A review of nanobody designs against bacterial glutathione peroxidase

Target, a bacterial glutathione peroxidase: MPLPDLTLQRLDGTPYPLTQLAGKVVLVVNVASRCGFTPQYEGLETLYRELGPKGLVILGFPCNQFGQQEPGDADEIARFCSLDYPVTFPIMAKCDVNGEHAHPFYQWLKQQKPGFLGLENVKWNFTKFLIDRDGNVVERFAPQAKPESLAEQIREML

Starting nanobody, numbered sequentially along the chain: EVQLVESGGRLVRTGGSLRLSCAASGFTFSIYEMGWFRQAPGKEREVVAAIDVSGGSTTHASFVKGRFTISRDNAKNTVYLQMNSLKPEDTAVYYCAATSRDSDTNSPSGAYWGQGTQVTVSS

Here is the predicted structure of the unmutated complex.
């Protein structure tokens, strides 16, 4: 299934058209700076540095919907992602992933890969969606799935 | 110790109604998604309905569309299944399941399960 015709907004406000993802393996993660899983930023960056040159894109979406664990504005989030957990993969503008105002990209992701019970809503911070080079959402991972544990599956898709 | 205890299953006539309850203990109920599954003899267990942590989003299987309603009461740590317009093909053991925000996968192995309650629908 092709990716939707959307343009994302980066954390700094600049556009990120989904057409830039054509032919890439994409890992989409809703993130937070005050979560027990926040150390996963380090594993995500390691994965991106190793596999990014081979066609992996990681997209981080800051989200405050789970435990209010991403309360900061764009400047605070940018400082966190450069100082506390320095990452080089793209970070998008903070958004909702559930509810009436959920970002359209997350509405599409959830519809493509619902949870075990058939419920679409994202359940917590650091939920991951994996998209193959053809734009198919092939898997949805719970927060406990560490970035390093995904490496083999991603390599097989590259 | 985590426990899910289903109740309310019994014999009812075709067209009848029944309400199942699932009482939960041993975990923080308000952060768990809840579901009802059923299993008829010789068949695989299948999802009937599911409800998110707040009760604001639900799903149901197409074979129960418009007849069954899932609900939850977080103050009582209980999930319900209201079953209306029952048919003989609804005869099964009905199971309650719980998945947390931290354990949700696309797999039943990450869920807590009850022991089931028998629903029998006579013609």
């Amino acid at each position: 299934m092709p990716l939707p015709d959307l343009t994302l907004q980066r954390l700094d406000g600049t556009p990120y058209p989904l057409t830039q993802l054509a032919g890439k393996v994409v890992l989409v993660v809703n993130v937070a700076s005050r979560c027990g899983f926040t150390p996963q930023y380090e594993g995500l960056e390691t994965l991106y540095r190793e596999l990014g040159p081979k066609g992996l894109v990681i997209l981080g979406f800051p989200c405050n919907q789970f435990g209010q664990q991403e309360p900061g504005d764009a400047d605070e989030i940018a400082r966190f992602c450069s100082l506390d957990y320095p990452v080089t993969f793209p970070i998008m503008a903070k958004c909702d992933v559930n509810g009436e105002h959920a970002h359209p990209f997350y509405q599409w992701l959830k519809q493509q890969k619902p949870g075990f019970l058939g419920l679409e809503n994202v359940k917590w911070n650091f939920t991951k969606f994996l998209i193959d080079r053809d734009g198919n959402v092939v898997e949805r991972f719970a927060p406990q799935a560490k970035p390093e544990s995904l490496a083999e599956q991603i390599r097989e898709m590259l | 110790e985590v426990q899910l205890v289903e109740s309310g299953g019994r014999l009812v006539r075709t067209g009848g109604s029944l309400r199942l309850s699932c009482a939960a203990s041993g975990f923080t109920f308000s952060i768990y998604e809840m579901g009802w599954f059923r299993q008829a003899p010789g068949k695989e267990r299948e999802v009937v309905a599911a409800i998110d942590v707040s009760g604001g989003s639900t799903t149901h299987a197409s074979f129960v569309k418009g007849r069954f309603t899932i609900s939850r009461d977080n103050a009582k740590n209980t999930v319900y299944l209201q079953m209306n317009s029952l048919k003989p093909e609804d005869t099964a053991v009905y199971y309650c399941a719980a998945t947390s925000r931290d354990s949700d996968t696309n797999s039943p192995s990450g869920a807590y399960w009850g022991q089931g309650t028998q629903v029998t629908v006579s013609s």

All structures and effects described here are computed predictions, and none has been confirmed by experiment.

1. The first design makes p.Asp102Glu in the binder's CDR3. The starting nanobody cannot be placed reliably on the target, so Asp102 has no assignable partners. Computationally, the binder carrying p.Asp102Glu binds comparably to the start, which remains the best design so far. Glutamate keeps the negative charge and adds a methylene, and that extra reach leaves the binding mode unresolved.

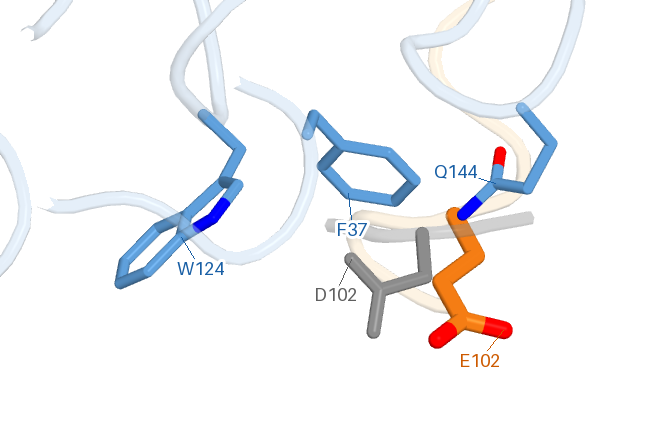
Binder substitution p.Asp102Glu, with the old side chain in gray, the new one in orange, and target Phe37, Trp124 and Gln144 in blue. Here and below, any dashes link polar atoms that lie close in one sampled model; a bond that most other predictions lack is treated as absent in the text.

2. In CDR2, p.Ala50Val enlarges a small binder residue whose contacts are likewise unknown. The model output for this substitution is impaired binding to the target, and Ala50 stays. A branched side chain may need more room than the position offers, but there is no dependable structure in which to check for crowding.

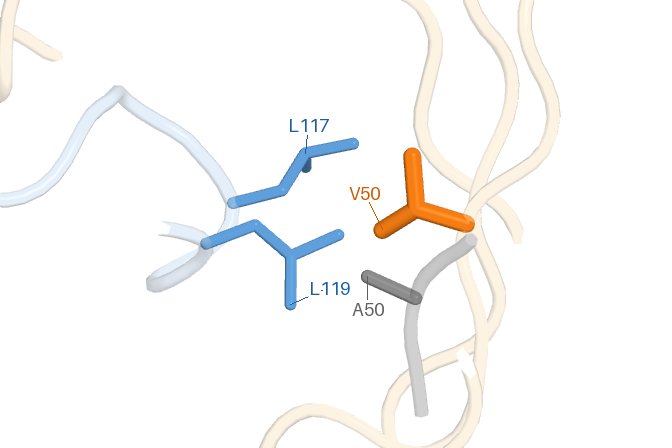
Binder substitution p.Ala50Val, shown with target Leu117 and Leu119.

3. The substitution p.Asp104Trp replaces a CDR3 aspartate, with no established partner, by a large aromatic residue. It is a predicted loss for binding and is dropped. The placement stays uncertain, so the cost could come from either the missing charge or the added bulk.

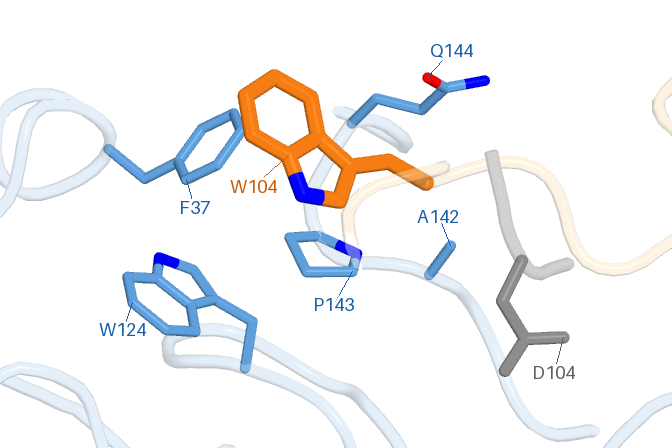
Binder substitution p.Asp104Trp, with the old binder laid onto the new pose, beside target Phe37, Trp124, Ala142, Pro143 and Gln144.

4. In CDR1, p.Glu33Met exchanges an acid of undetermined contacts for a flexible, nonpolar side chain of similar length. Seemingly, this variant's modelled affinity is lower than that of the best design so far, and Glu33 is retained. No trustworthy pose emerges, although the result suggests that a negative charge may be useful at this position.

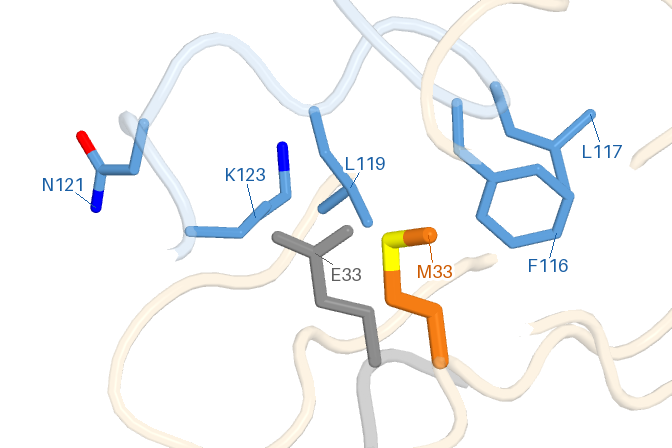
Binder substitution p.Glu33Met, shown with target Phe116, Leu117, Leu119, Asn121 and Lys123.

5. With p.Ala50Arg, the CDR2 alanine, still without defined neighbors on the target, becomes long and positively charged. Computationally, this binder compares unfavorably with the start and is set aside. Its contacts cannot be read with confidence. Since valine and arginine differ chemically but are both larger than alanine, size is a plausible common cause.

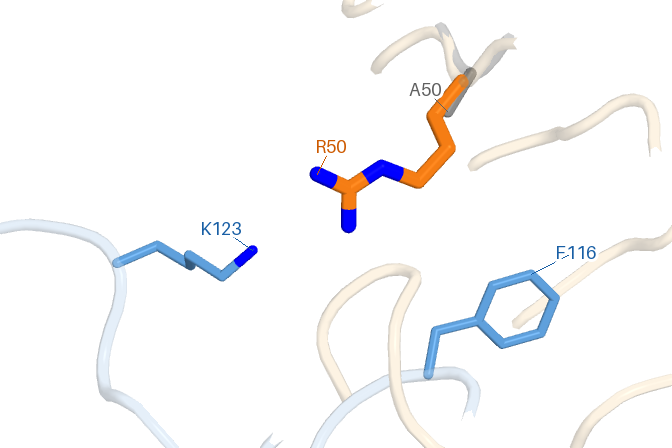
Binder substitution p.Ala50Arg, with the old binder laid onto the new pose, beside target Phe116 and Lys123.

6. The pair p.Met34Leu/p.Arg101Trp combines a conservative CDR1 change with a swap of charge for aromatic bulk in CDR3. Neither original residue has a known partner. The model output is impaired binding, and neither substitution is carried forward. The complex remains ill defined, and the loss cannot be assigned to one change or the other.

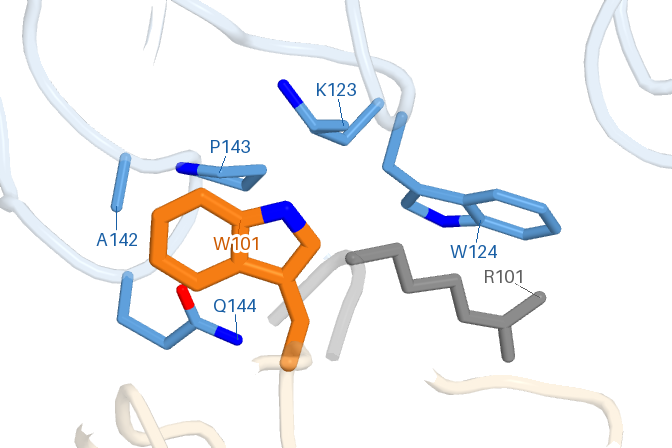
Binder substitution p.Arg101Trp, shown with target Lys123, Trp124, Ala142, Pro143 and Gln144.

7. In p.Asp102Ser/p.Thr105Val, two CDR3 residues with unresolved contacts give up a charge and a hydroxyl, respectively. Together they are a predicted loss for binding, so the starting sequence is still the best design so far. No reliable pose explains the result, and either substitution could be responsible.

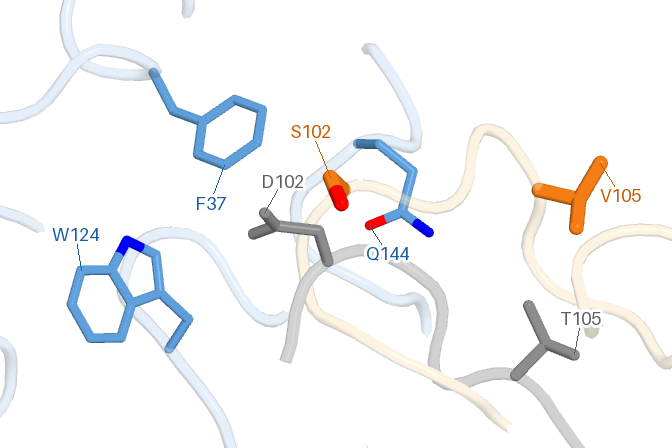
Binder substitutions p.Asp102Ser/p.Thr105Val, shown with target Phe37, Trp124 and Gln144.

8. The pair p.Glu33Asp/p.Asn106Ser shortens a side chain in CDR1 and another in CDR3, neither with assignable contacts. Seemingly, the variant's predicted affinity is higher, and it becomes the best design so far. The nanobody now takes a well-defined position. Its Asp33 rests against target Leu119 and forms a salt bridge with target Lys123. Its Ser106 lies against target Lys113 and Arg140, hydrogen bonding to the Arg140 backbone through both main chain and side chain. The shorter residues may let the loops settle closer to the target, but this design alone cannot divide the credit.

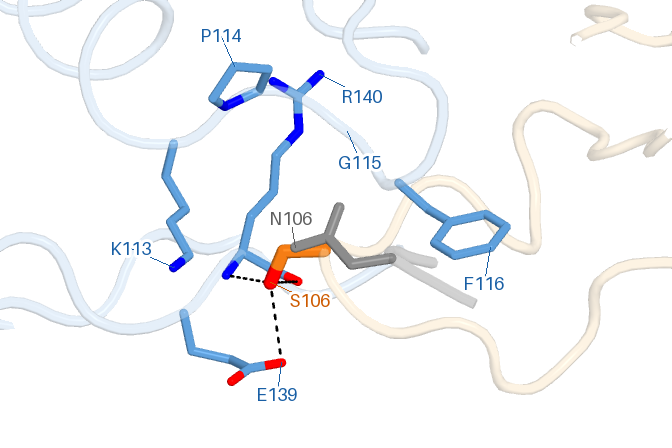
Binder substitution p.Asn106Ser, shown with target Lys113, Pro114, Gly115, Phe116, Glu139 and Arg140.

9. In CDR2, p.Ser57Met lengthens a residue that only grazes target Leu119. Computationally, this binder performs comparably to the best design so far, and Ser57 stays. Methionine brushes target Leu119 and Asn121 without packing firmly on either. The position probably lies at the rim of the interface, where a longer side chain buries little extra surface.

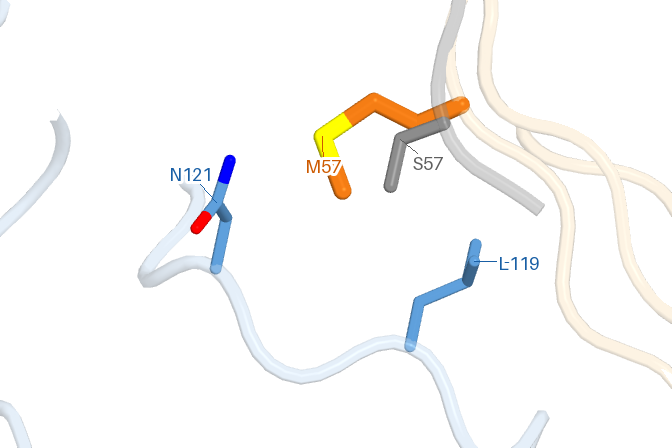
Binder substitution p.Ser57Met, shown with target Leu119 and Asn121.

10. The substitution p.Asp102Phe puts an aromatic ring where the binder's aspartate lies against target Gln144. The model output is improved binding, and Phe102 is carried forward. It keeps the Gln144 contact and also reaches target Phe37 and Trp124. This aromatic patch likely suits a nonpolar ring better than a carboxylate, which is costly to remove from water. That reading fits the lack of benefit from glutamate here, though glutamate was tried in the starting background.

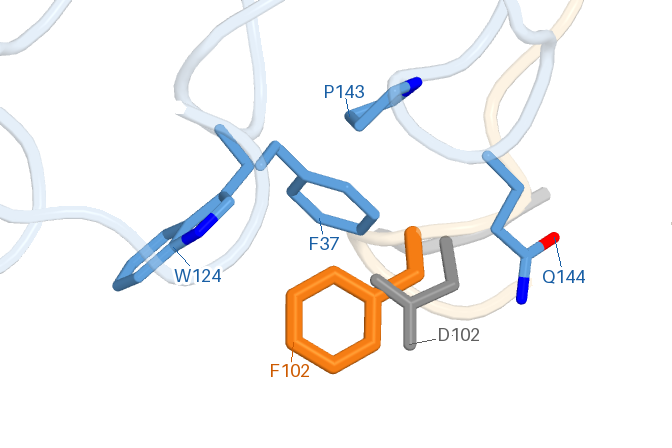
Binder substitution p.Asp102Phe, shown with target Phe37, Trp124, Pro143 and Gln144.

11. With p.Asp33Gln, a longer, neutral amide replaces the binder residue that touches target Leu119 and pairs with target Lys123. The substitution is a large predicted loss for binding, and Asp33 is kept. The nanobody can no longer be placed with confidence. Loss of the salt bridge is the likely cause, in line with the earlier setback when methionine removed the charge at this position.

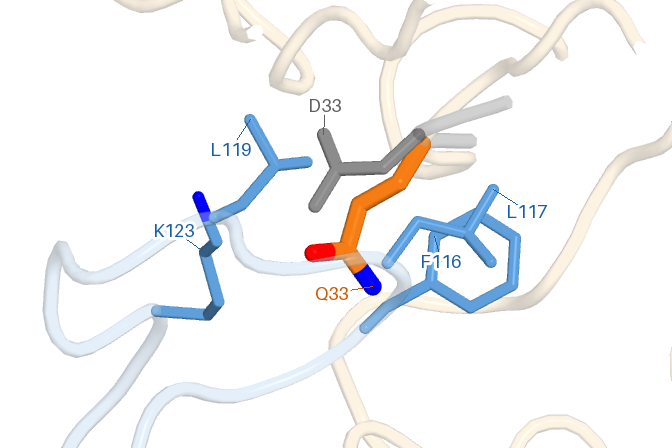
Binder substitution p.Asp33Gln, shown with target Phe116, Leu117, Leu119 and Lys123.

12. In CDR3, p.Thr105Ser removes a methyl group. The threonine shares a main-chain hydrogen bond with target Phe116 and also bonds to the backbone of target Arg140. Seemingly, the variant's computed affinity is much higher, making it the best design so far. Ser105 keeps the Phe116 bond, gives up the one to Arg140, and sits against target Phe141 and Ala142. Elsewhere, binder Val47 meets target Leu117 and binder Thr99 meets target Phe116. An unbranched residue probably lets the loop seat more snugly. The earlier design containing branched Val105 is consistent with this, although it carried a second change.

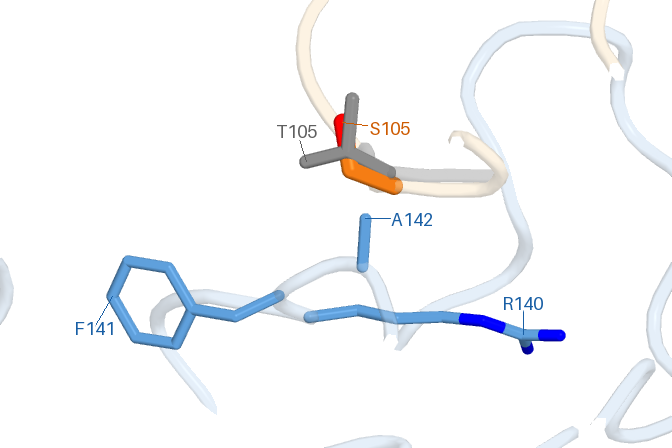
Binder substitution p.Thr105Ser, shown with target Arg140, Phe141 and Ala142.

13. The substitution p.Pro108Glu replaces a rigid CDR3 residue that leans on target Phe116 with a flexible acid. It is predicted to be binding-neutral, and Pro108 remains. Glutamate lies against the same ring, which suggests that this contact does not depend on proline's shape and gains nothing from a negative charge.

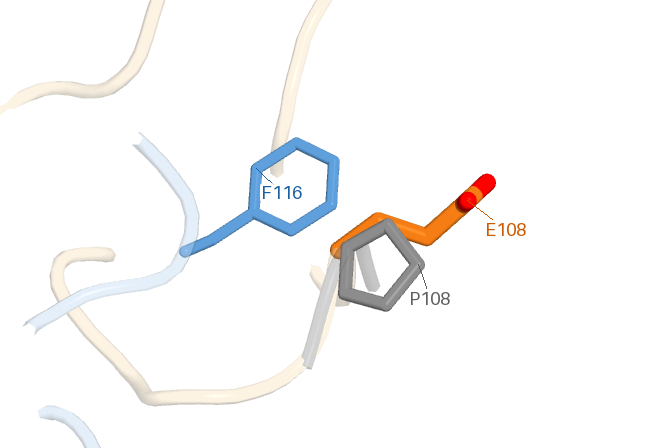
Binder substitution p.Pro108Glu, shown with target Phe116.

14. With p.Ser106Asn, the binder regains its original residue at this position. The serine touches target Lys113 and Arg140 and hydrogen bonds to target Glu139 and the Arg140 backbone. Computationally, the binder carrying asparagine compares unfavorably with the best design so far, so Ser106 stays. Asn106 preserves the Lys113 and Arg140 interactions but lacks the bond to Glu139, and binder Val47 parts from target Leu117. This isolates a benefit of serine in the current background, probably because its short hydroxyl side chain fits the local hydrogen-bond geometry.

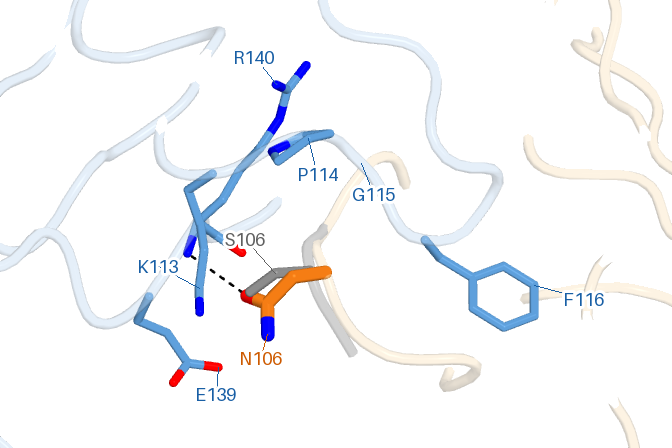
Binder substitution p.Ser106Asn, shown with target Lys113, Pro114, Gly115, Phe116, Glu139 and Arg140.

15. In CDR3, p.Arg101Ile puts a compact hydrophobic residue in place of an arginine that lies against target Lys123 and Trp124. The model output is improved binding, and Ile101 is adopted. It touches the same target residues, while binder Val47 and Thr59 lose contact with target Leu117 and Leu119, respectively. The contacts alone therefore do not explain the gain. One possibility is that isoleucine preserves the packing while removing a positive charge beside Lys123. Tryptophan also removed that charge in design 6, but it is much bulkier and came with another substitution.

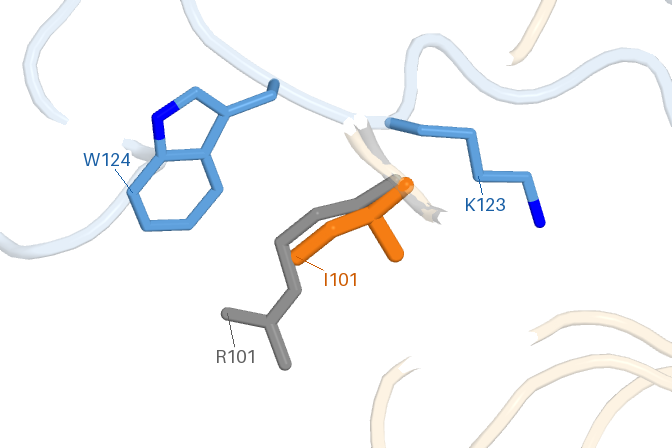
Binder substitution p.Arg101Ile, shown with target Lys123 and Trp124.

The best design overall is design 15, which carries p.Glu33Asp/p.Arg101Ile/p.Asp102Phe/p.Thr105Ser/p.Asn106Ser. It is predicted to bind far better than the start, with a confidently modelled interface.

Its sequence is: EVQLVESGGRLVRTGGSLRLSCAASGFTFSIYDMGWFRQAPGKEREVVAAIDVSGGSTTHASFVKGRFTISRDNAKNTVYLQMNSLKPEDTAVYYCAATSIFSDSSSPSGAYWGQGTQVTVSS

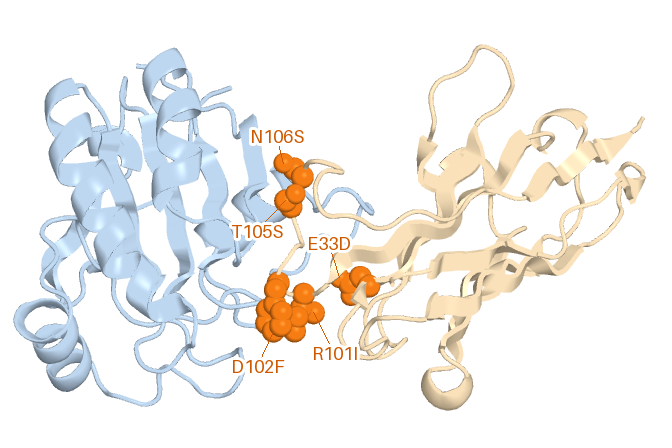
The whole final complex, with the target in pale blue, the binder in pale orange, and the side chains that differ from the start as orange spheres.

Against this target, the predictions favor an interface carried mainly by CDR3 and supported by an acid in CDR1. Binder position 33 is best served by aspartate, paired with target Lys123. Nearby, the favored residues are a compact hydrophobe at binder position 101, against target Lys123 and Trp124, and an aromatic ring at 102, against target Phe37 and Trp124. Binder positions 105 and 106 favor serine, whose small size appears to suit a stretch that makes main-chain hydrogen bonds with target Phe116 and Arg140.

The final model also points to residues worth preserving. Binder Asp104 forms a salt bridge with target Arg140, and binder Ala50 fits against target Leu117 and Leu119. Target Phe116 is surrounded by the binder's Thr99, Pro108 and Ala111 and by its framework residues Phe37 and Trp113, although only Pro108 in that group has been varied.

The predictions argue against neutralizing binder position 33, enlarging 50, placing tryptophan at 104, and returning to the bulkier threonine at 105 or asparagine at 106. Methionine at 57 and glutamate at 108 are tolerated but bring no expected gain in binding.